# An antibody against an exposed loop of acyl carrier protein

The starting design was an antibody Fv that sat across a long loop of its target, an acyl carrier protein from Erwiniaceae.

Target sequence: MVDDTQARVMALIEPWNGRSLLTFRKKTLTPEMSLNLDMKLDPEDAAECLQNVFDAFGMDSDEVAFSRYYPKNPGEAIPLTIGMLVESARARQWCYD

Starting design: VH: QVQLQESGPGLVKPSETLSLTCTVSGFSISDFSIHWVRQAPGKGLEWLGVITPDGDTYYNTPFTSRLTISVDTSKNQFSLKLSSVTAADTAVYYCARATDEGLAHWGQGTLVTVSS VL: EIVLTQSPDFQSVTPKEKVTITCRASQSVVRNLHWYQQKPDQSPKLLIKHRSTLESGIPSRFSGSGSGTDFTLTINSLEAEDAATYYCQQTGGAPLTFGQGTKLEIK

The two are predicted to dock like this:
Amino acid sequence: MVDDTQARVMALIEPWNGRSLLTFRKKTLTPEMSLNLDMKLDPEDAAECLQNVFDAFGMDSDEVAFSRYYPKNPGEAIPLTIGMLVESARARQWCYD
Amino acid sequence: QVQLQESGPGLVKPSETLSLTCTVSGFSISDFSIHWVRQAPGKGLEWLGVITPDGDTYYNTPFTSRLTISVDTSKNQFSLKLSSVTAADTAVYYCARATDEGLAHWGQGTLVTVSS
Amino acid sequence: EIVLTQSPDFQSVTPKEKVTITCRASQSVVRNLHWYQQKPDQSPKLLIKHRSTLESGIPSRFSGSGSGTDFTLTINSLEAEDAATYYCQQTGGAPLTFGQGTKLEIK
Repeated sequence: MVDDTQARVMALIEPWNGRSLLTFRKKTLTPEMSLNLDMKLDPEDAAECLQNVFDAFGMDSDEVAFSRYYPKNPGEAIPLTIGMLVESARARQWCYD
Repeated sequence: QVQLQESGPGLVKPSETLSLTCTVSGFSISDFSIHWVRQAPGKGLEWLGVITPDGDTYYNTPFTSRLTISVDTSKNQFSLKLSSVTAADTAVYYCARATDEGLAHWGQGTLVTVSS
Repeated sequence: EIVLTQSPDFQSVTPKEKVTITCRASQSVVRNLHWYQQKPDQSPKLLIKHRSTLESGIPSRFSGSGSGTDFTLTINSLEAEDAATYYCQQTGGAPLTFGQGTKLEIK
């Protein structure tokens, strides 16, 4: 049986992967990329993206300690990576915080 | 200080080729893309195309057969050529520098009138 | 091609009032919607990028919001210097497109 969880999570994140005005291409998404630091999603976009991923896997996005990734002091942000979403989707529960 | 300045002939006859330059300073042209946008008098903004740092070009669909965007790195200049012009090509033409996040630096624009 | 339709085309406004301009996309651009201001005889000026992020140096009375097809630019306490034409612009698809513009004038 082939585990397609990463591909499914990537597909759900892809709508937020905007076209670069510099390169005129979309970035290739990887598990190491972060929604907040690499994709630079604002808090509203990140919350919507998390909600979509969590809904697809029967999870509750309220489990995420969001302020760790979007703190008042931006320099204290922890990377919210695509890999964290993939691992949590496999477990059907948020695996971090 | 980042600067972009468009220049061109002002008046072009129908069926001829419109040729513009965008002279830049204050940044390395190998690190940024240049977008071209035009605005017909009293009308809105229309995106024409882009040249990326790699030299790749992408053009708005109506212009793919008539538009050429290029760069001369030795002169810090970008160029736009639009062939077979008509009165519909009368507009202010802008060049704008882009990063991943936006078109934050624009030239002042240059008016090109297509008229007999 | 993604068509952006702004409303209204024109609005006569009073200083100190809240002004709202809308932009509707023909298909979802998610967050890839940006706002520009253009004063008479000037180049466009980037105001808001990616739906809601203010460009550096832009006054906080400007804000942006919206969903994947419906976006709003808000000026919370209009100043006389805000009389201009405003354009939305999307980068969700190629070609890049602009809305038709919304002109604000002071009463």

Every structure and binding outcome described here was computed, not measured. Binder residues carry H: or L: for the heavy or light chain, target residues have no prefix, and numbering runs sequentially along each chain.

The heavy chain covered the target stretch from Ser20 to Arg25, and both chains surrounded the hydrophobic side chains of Leu21 and Phe24. Beside them, L:Arg31 and L:Arg51 faced an acidic patch around Asp45. Each variant was built on the best design so far, called the working design.

## The acidic patch and the Phe24 pocket

The first variant was H:G102A/L:R51Q. H:Gly102 had only grazed Leu21, while L:Arg51 had formed salt bridges with Asp42, Glu44 and Asp45. Here the changes lowered predicted binding and were dropped. No reliable pose emerged, but a neutral glutamine cannot form salt bridges, which is one plausible cause.

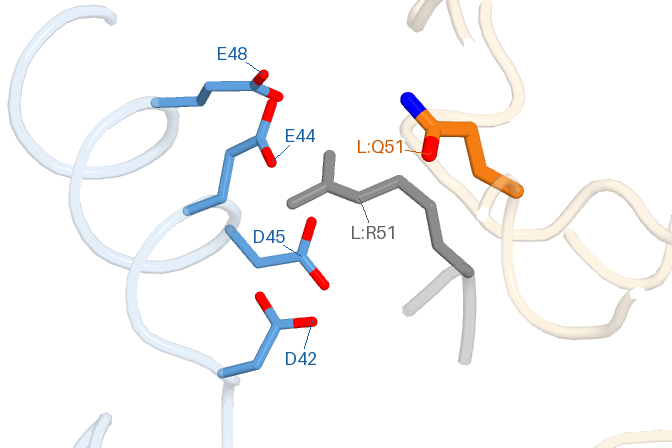
L:R51Q near Asp42, Glu44, Asp45 and Glu48, with the old side chain gray, the new one orange and target residues blue. The close-ups each come from a single predicted structure, whose polar contacts are dashed; the discussion ignores those that don't recur across predictions.

H:Y58K/L:R51S replaced the same arginine, along with a tyrosine that had rested against Phe24. This binder was predicted to be far looser than the working design, and its placement was uncertain. It may have suffered from losing both a charge at the acidic patch and an aromatic wall beside Phe24.

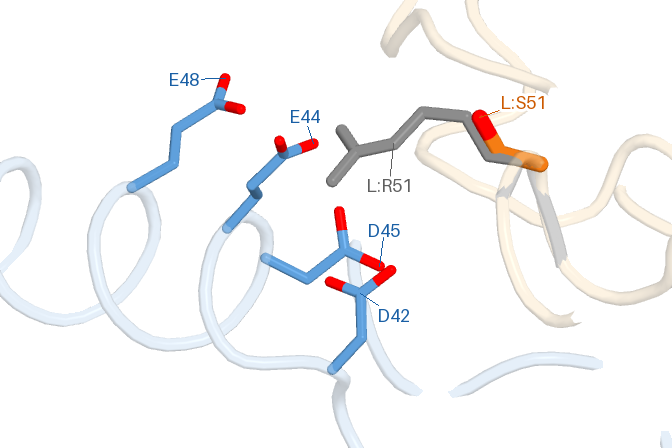
L:R51S laid onto the earlier design's pose, beside Asp42, Glu44, Asp45 and Glu48.

## Around Leu21 and Leu22

H:P53V/H:G102T changed a proline that had lain against Leu22 and the glycine at the edge of Leu21. Following these changes, the complex showed improved predicted binding, and the variant became the working design.

H:Val53 kept the packing and added a backbone hydrogen bond with Leu22, plausibly because valine has the backbone NH that proline lacks. H:Thr102 still only brushed Leu21. Elsewhere, H:His35 settled against Leu21, H:Asp100 gained a backbone hydrogen bond with Leu21 and a salt bridge with Lys27, and L:Arg51 let go of Glu44. Either change could have contributed.

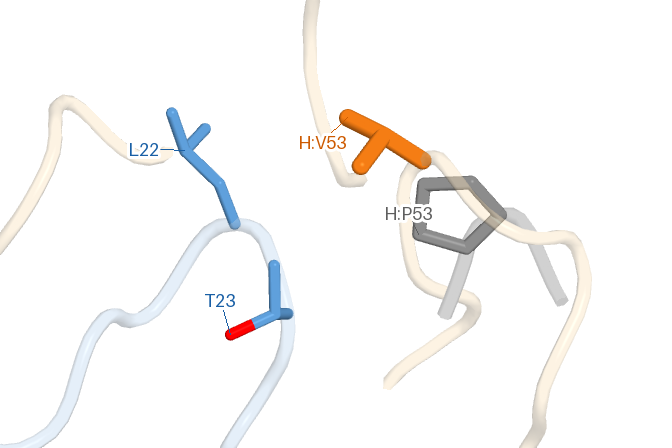
H:P53V beside Leu22 and Thr23.

Next came H:H35W/L:R31D. The histidine had hydrogen-bonded to the Leu21 backbone and touched Leu21 and Phe24, while the arginine had lain along Leu41 and paired with Asp45. The variant seemed, in the models, to bind far less strongly and was set aside. With no dependable pose, the reasons are guesses: tryptophan may have crowded the loop, and aspartate may have repelled Asp45.

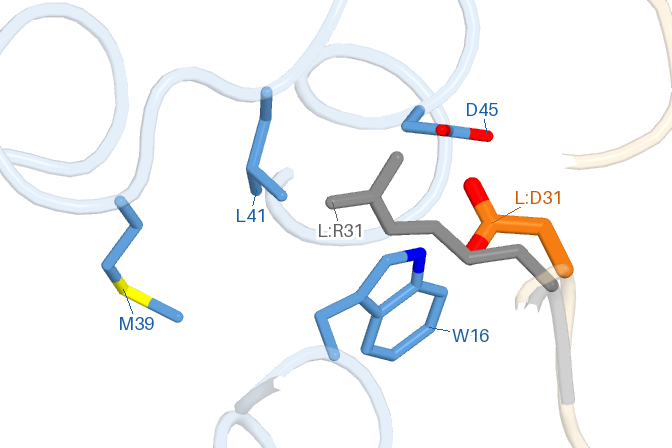
L:R31D laid onto the earlier design's pose, with Trp16, Met39, Leu41 and Asp45.

H:V53I/H:E101D enlarged the valine on Leu22 and shortened a glutamate that by now formed a salt bridge with Lys27. With these installed, the binder was predicted to be about equivalent, so the working design stayed. H:Ile53 kept the backbone bond and packing with Leu22 and also reached Thr23, while H:Asp101 lost the bridge and only skimmed Leu21. A small gain may have offset a small loss, or neither mattered much.

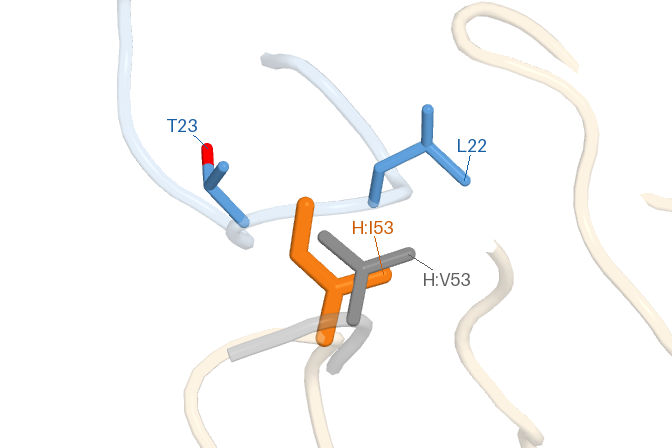
H:V53I next to Leu22 and Thr23.

H:F32Y/H:E101D shortened the same partner of Lys27, this time alongside a change to a phenylalanine that had scarcely met Leu22. Here predicted binding held roughly steady, and neither change was kept. H:Tyr32 stayed peripheral, and H:Asp101 again gave up Lys27, suggesting that this salt bridge was worth little in that design.

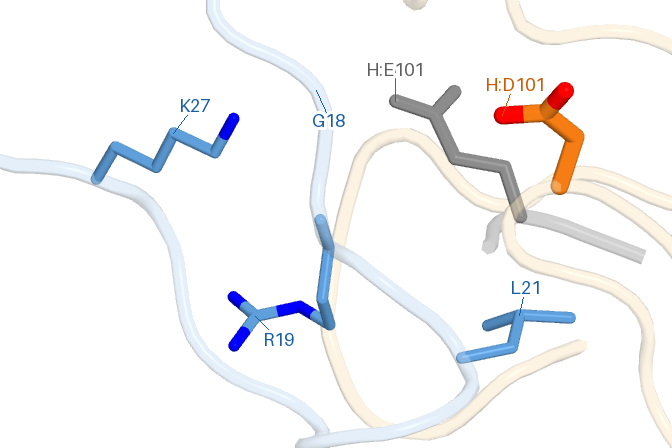
H:E101D with Gly18, Arg19, Leu21 and Lys27.

H:V53P/L:R31Q restored proline where valine had bonded to the Leu22 backbone, and replaced the arginine on Leu41 and Asp45. The binder was computed to be far looser and was discarded. H:Pro53 still touched Leu22 but lost the hydrogen bond, L:Gln31 met Asp45 without a salt bridge, and H:Asp100 parted from Lys27. Weakening polar contacts on both chains at once probably explains the size of the drop.

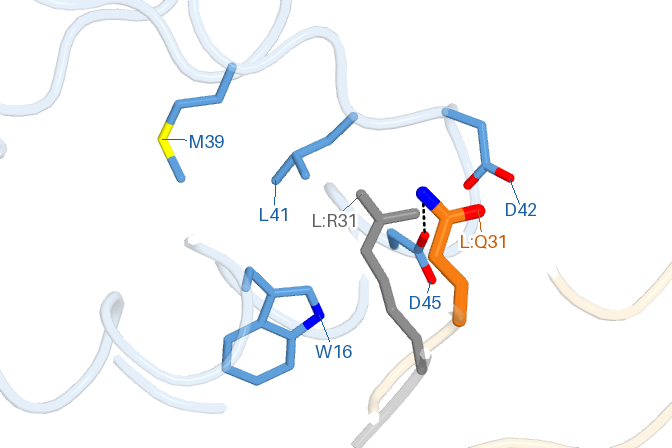
L:R31Q among Trp16, Met39, Leu41, Asp42 and Asp45.

## The heavy-chain loops and their light-chain neighbors

H:T52Y/H:D100Y introduced a pair of tyrosines. H:Thr52 had leaned on Thr23, and H:Asp100 had bonded to Ser20, the Leu21 backbone and Lys27. Following the changes, the complex showed severely impaired predicted binding, and the working design stood. No trustworthy pose was found, perhaps because one or both rings were too large to sit so near the target loop.

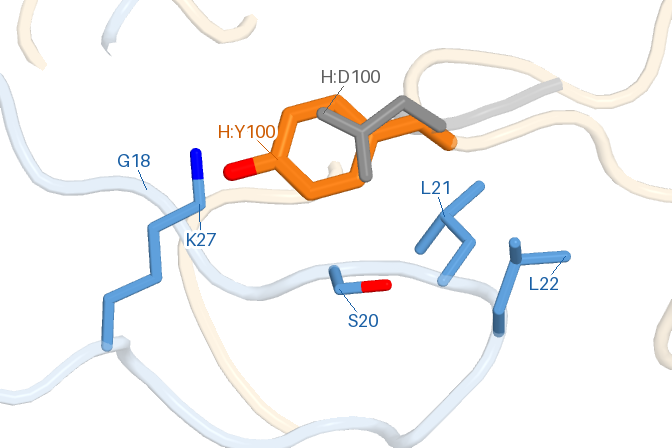
H:D100Y with Gly18, Ser20, Leu21, Leu22 and Lys27.

H:S33W/H:D100E lengthened that same aspartate and replaced a serine that had hydrogen-bonded to the Leu21 backbone and touched Leu22. The modelled variant seemed to bind about as strongly as the working design and was not adopted. H:Trp33 made only glancing contact with Leu22. H:Glu100 kept the bonds to Ser20 and Leu21 and traded the Lys27 bridge for packing on Leu22. The contacts do not fully explain why the losses cost so little.

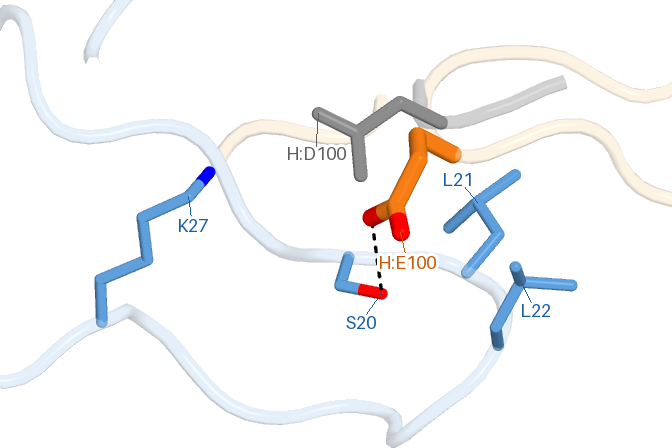
H:D100E beside Ser20, Leu21, Leu22 and Lys27.

H:T52Y/L:R51H changed the threonine on Thr23 and the arginine that now bridged Asp45 and Glu48. With these installed, the binder was expected to be far inferior, and both were dropped. Its pose was unresolved. Both variants carrying H:Tyr52 fared badly, which hints at crowding, though a mostly neutral histidine would also suit the acidic patch poorly.

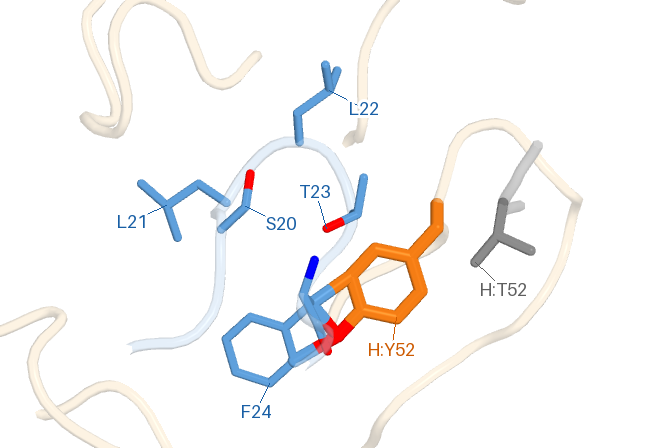
H:T52Y along the target stretch from Ser20 to Phe24.

H:T99S/L:R51K altered a threonine on the fringe of Leu21 and Leu22, together with the arginine paired with Asp45 and Glu48. Here the changes raised predicted binding greatly, and the variant became the working design.

L:Lys51 formed salt bridges with Asp42 and Asp45, while H:Ser99 had no consistent target contact. H:Glu101 now nestled against Gly18, Arg19 and Lys27, although H:Asp100 lost its hydrogen bond to Ser20. Lysine may fit the spacing of the acids better, and the smaller serine may have let CDR-H3 settle differently. Their shares cannot be separated.

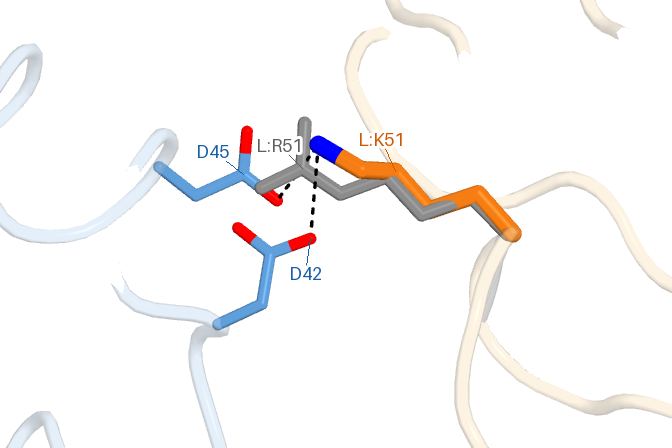
L:R51K with Asp42 and Asp45, the old binder laid onto the new pose.

## The light-chain rim and the hydrophobic center

In L:R31N/L:S52R, the outgoing arginine had hydrogen-bonded to the backbones of Trp16 and Met39 and lain against Leu41 and Asp45. The serine had hydrogen-bonded to Asp42. This binder was predicted to be far looser and was not kept.

L:Asn31 hardly reached Leu41 and Asp45, and L:Arg52 only grazed Asp42. Hydrogen bonds from L:Asn32 to Asn17 and from L:Thr91 to Arg19 also vanished. The net charge was unchanged, so the position and reach of the positive side chain apparently mattered.

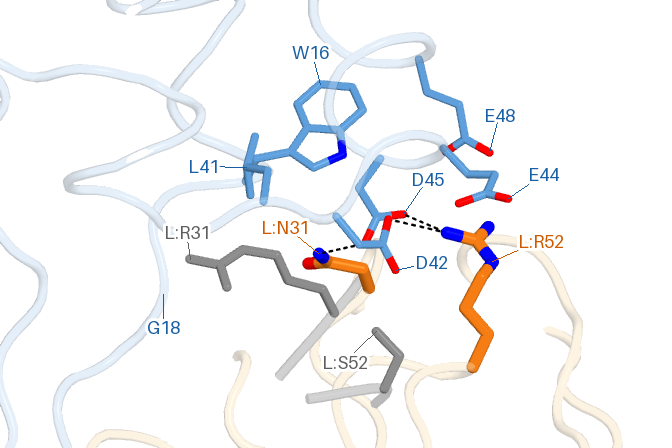
L:R31N/L:S52R near Trp16, Leu41, Asp42 and Asp45.

H:D31M/H:V50W replaced an aspartate at the margin of Leu22 and a valine that had pressed against Phe24. Following the changes, the complex showed much poorer predicted binding, and they were abandoned. The binder could not be placed with confidence, but tryptophan may have filled the space that Phe24 needed.

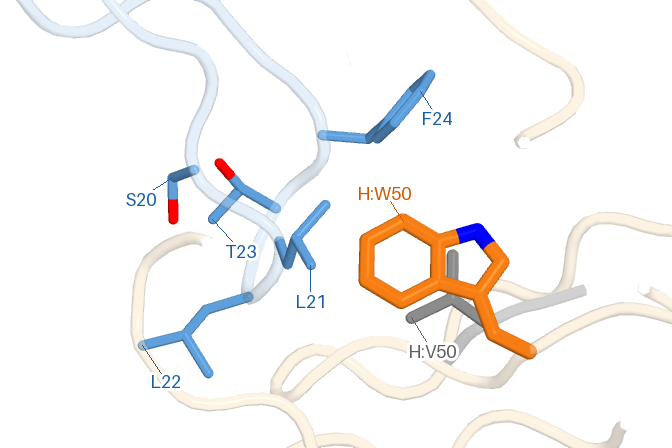
H:V50W with the target loop from Ser20 to Phe24.

H:A98Y/L:G93E changed an alanine tucked against Leu21 and a glycine that had lightly touched Arg19. By prediction, this variant bound far less strongly, leaving the working design in place. It too lacked a reliable pose. Tyrosine may have displaced Leu21, or losing glycine may have strained CDR-L3.

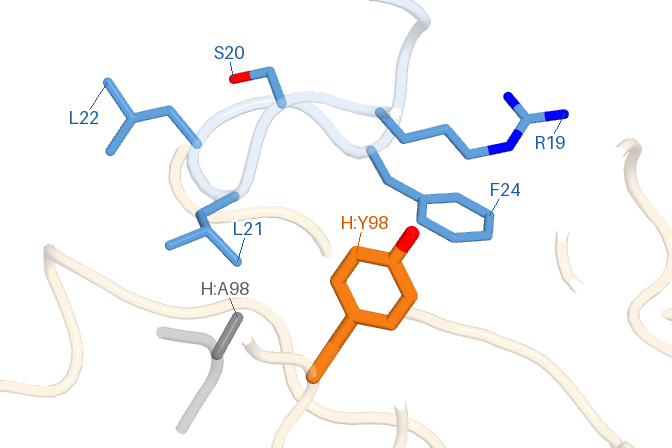
H:A98Y near Arg19, Ser20, Leu21, Leu22 and Phe24.

H:D100P/L:K51R replaced the aspartate bonded to the Leu21 backbone and Lys27, and returned the lysine on Asp42 and Asp45 to arginine. With these installed, the binder was computed to be far inferior and was discarded.

H:Pro100 kept the backbone bond and touched Leu22, but could not pair with Lys27. L:Arg51 bridged Glu44 and Asp45, and L:Arg31 gained a bridge to Asp45. Meanwhile H:Glu101 lost its packing against Gly18, Arg19 and Lys27, so a less snug CDR-H3 is a possible cause.

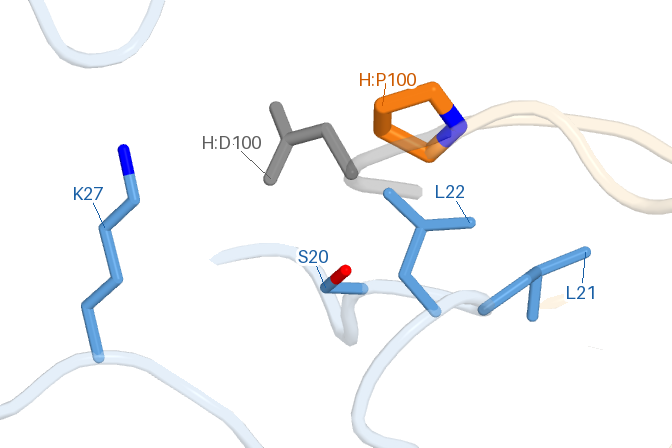
H:D100P beside Ser20, Leu21, Leu22 and Lys27.

L:T91Q/L:A94Y enlarged two CDR-L3 residues. The threonine had touched Leu21 and bonded through its backbone to Arg19, and the alanine had rested on Phe24. Here the changes lowered predicted binding sharply and were dropped.

L:Gln91 still met Leu21 and bonded to the Arg19 backbone, L:Tyr94 still met Phe24, and L:Arg31 gained a bridge to Asp45. Once again, however, H:Glu101 lost its packing on Gly18, Arg19 and Lys27. The added bulk may have nudged the target away from CDR-H3.

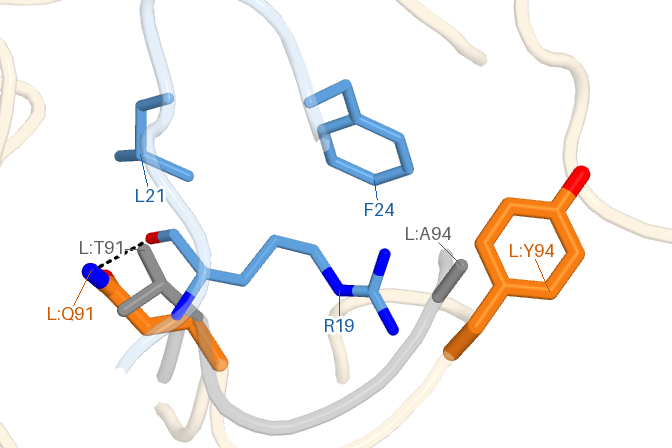
L:T91Q/L:A94Y with Arg19, Leu21 and Phe24.

## The whole interface

The best design overall carried H:P53V/H:T99S/H:G102T/L:R51K. It was predicted to bind far better than the starting design, with a confidently modelled interface.

Final design: VH: QVQLQESGPGLVKPSETLSLTCTVSGFSISDFSIHWVRQAPGKGLEWLGVITVDGDTYYNTPFTSRLTISVDTSKNQFSLKLSSVTAADTAVYYCARASDETLAHWGQGTLVTVSS VL: EIVLTQSPDFQSVTPKEKVTITCRASQSVVRNLHWYQQKPDQSPKLLIKHKSTLESGIPSRFSGSGSGTDFTLTINSLEAEDAATYYCQQTGGAPLTFGQGTKLEIK

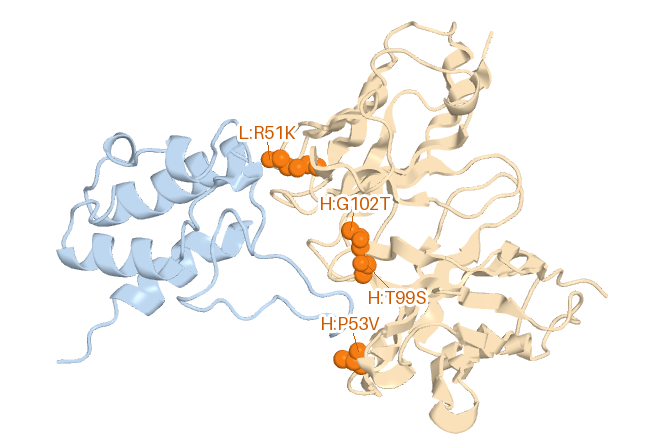
The final complex, with the target pale blue, the binder pale orange and side chains that differ from the start as orange spheres.

Because changes came in pairs, the preferences of single positions remain inferences. At the center, the predictions favored leaving room for Leu21 and Phe24. Compact side chains at H:Val50, H:Ala98, L:Thr91 and L:Ala94 lined this region, together with H:His35, H:Trp47, H:Tyr58, H:Leu103 and L:Leu96.

Along the loop, they favored valine or isoleucine at H:53, each able to pack against Leu22 and bond to its backbone. The best design also had H:Asp100 bonded to the Leu21 backbone and H:Glu101 lying against Gly18, Arg19 and Lys27. At the acidic patch, they favored long positive side chains: arginine at L:31, and lysine at L:51 in the company of H:Ser99.

The changes to avoid, by these predictions, were neutral or acidic replacements at L:31 and neutral ones at L:51, proline at H:53 or H:100, and added bulk at H:35, H:50, H:52, H:98, L:91 or L:94. Larger rings were tolerated at H:32 and H:33, where they hardly met the target, but brought no predicted gain.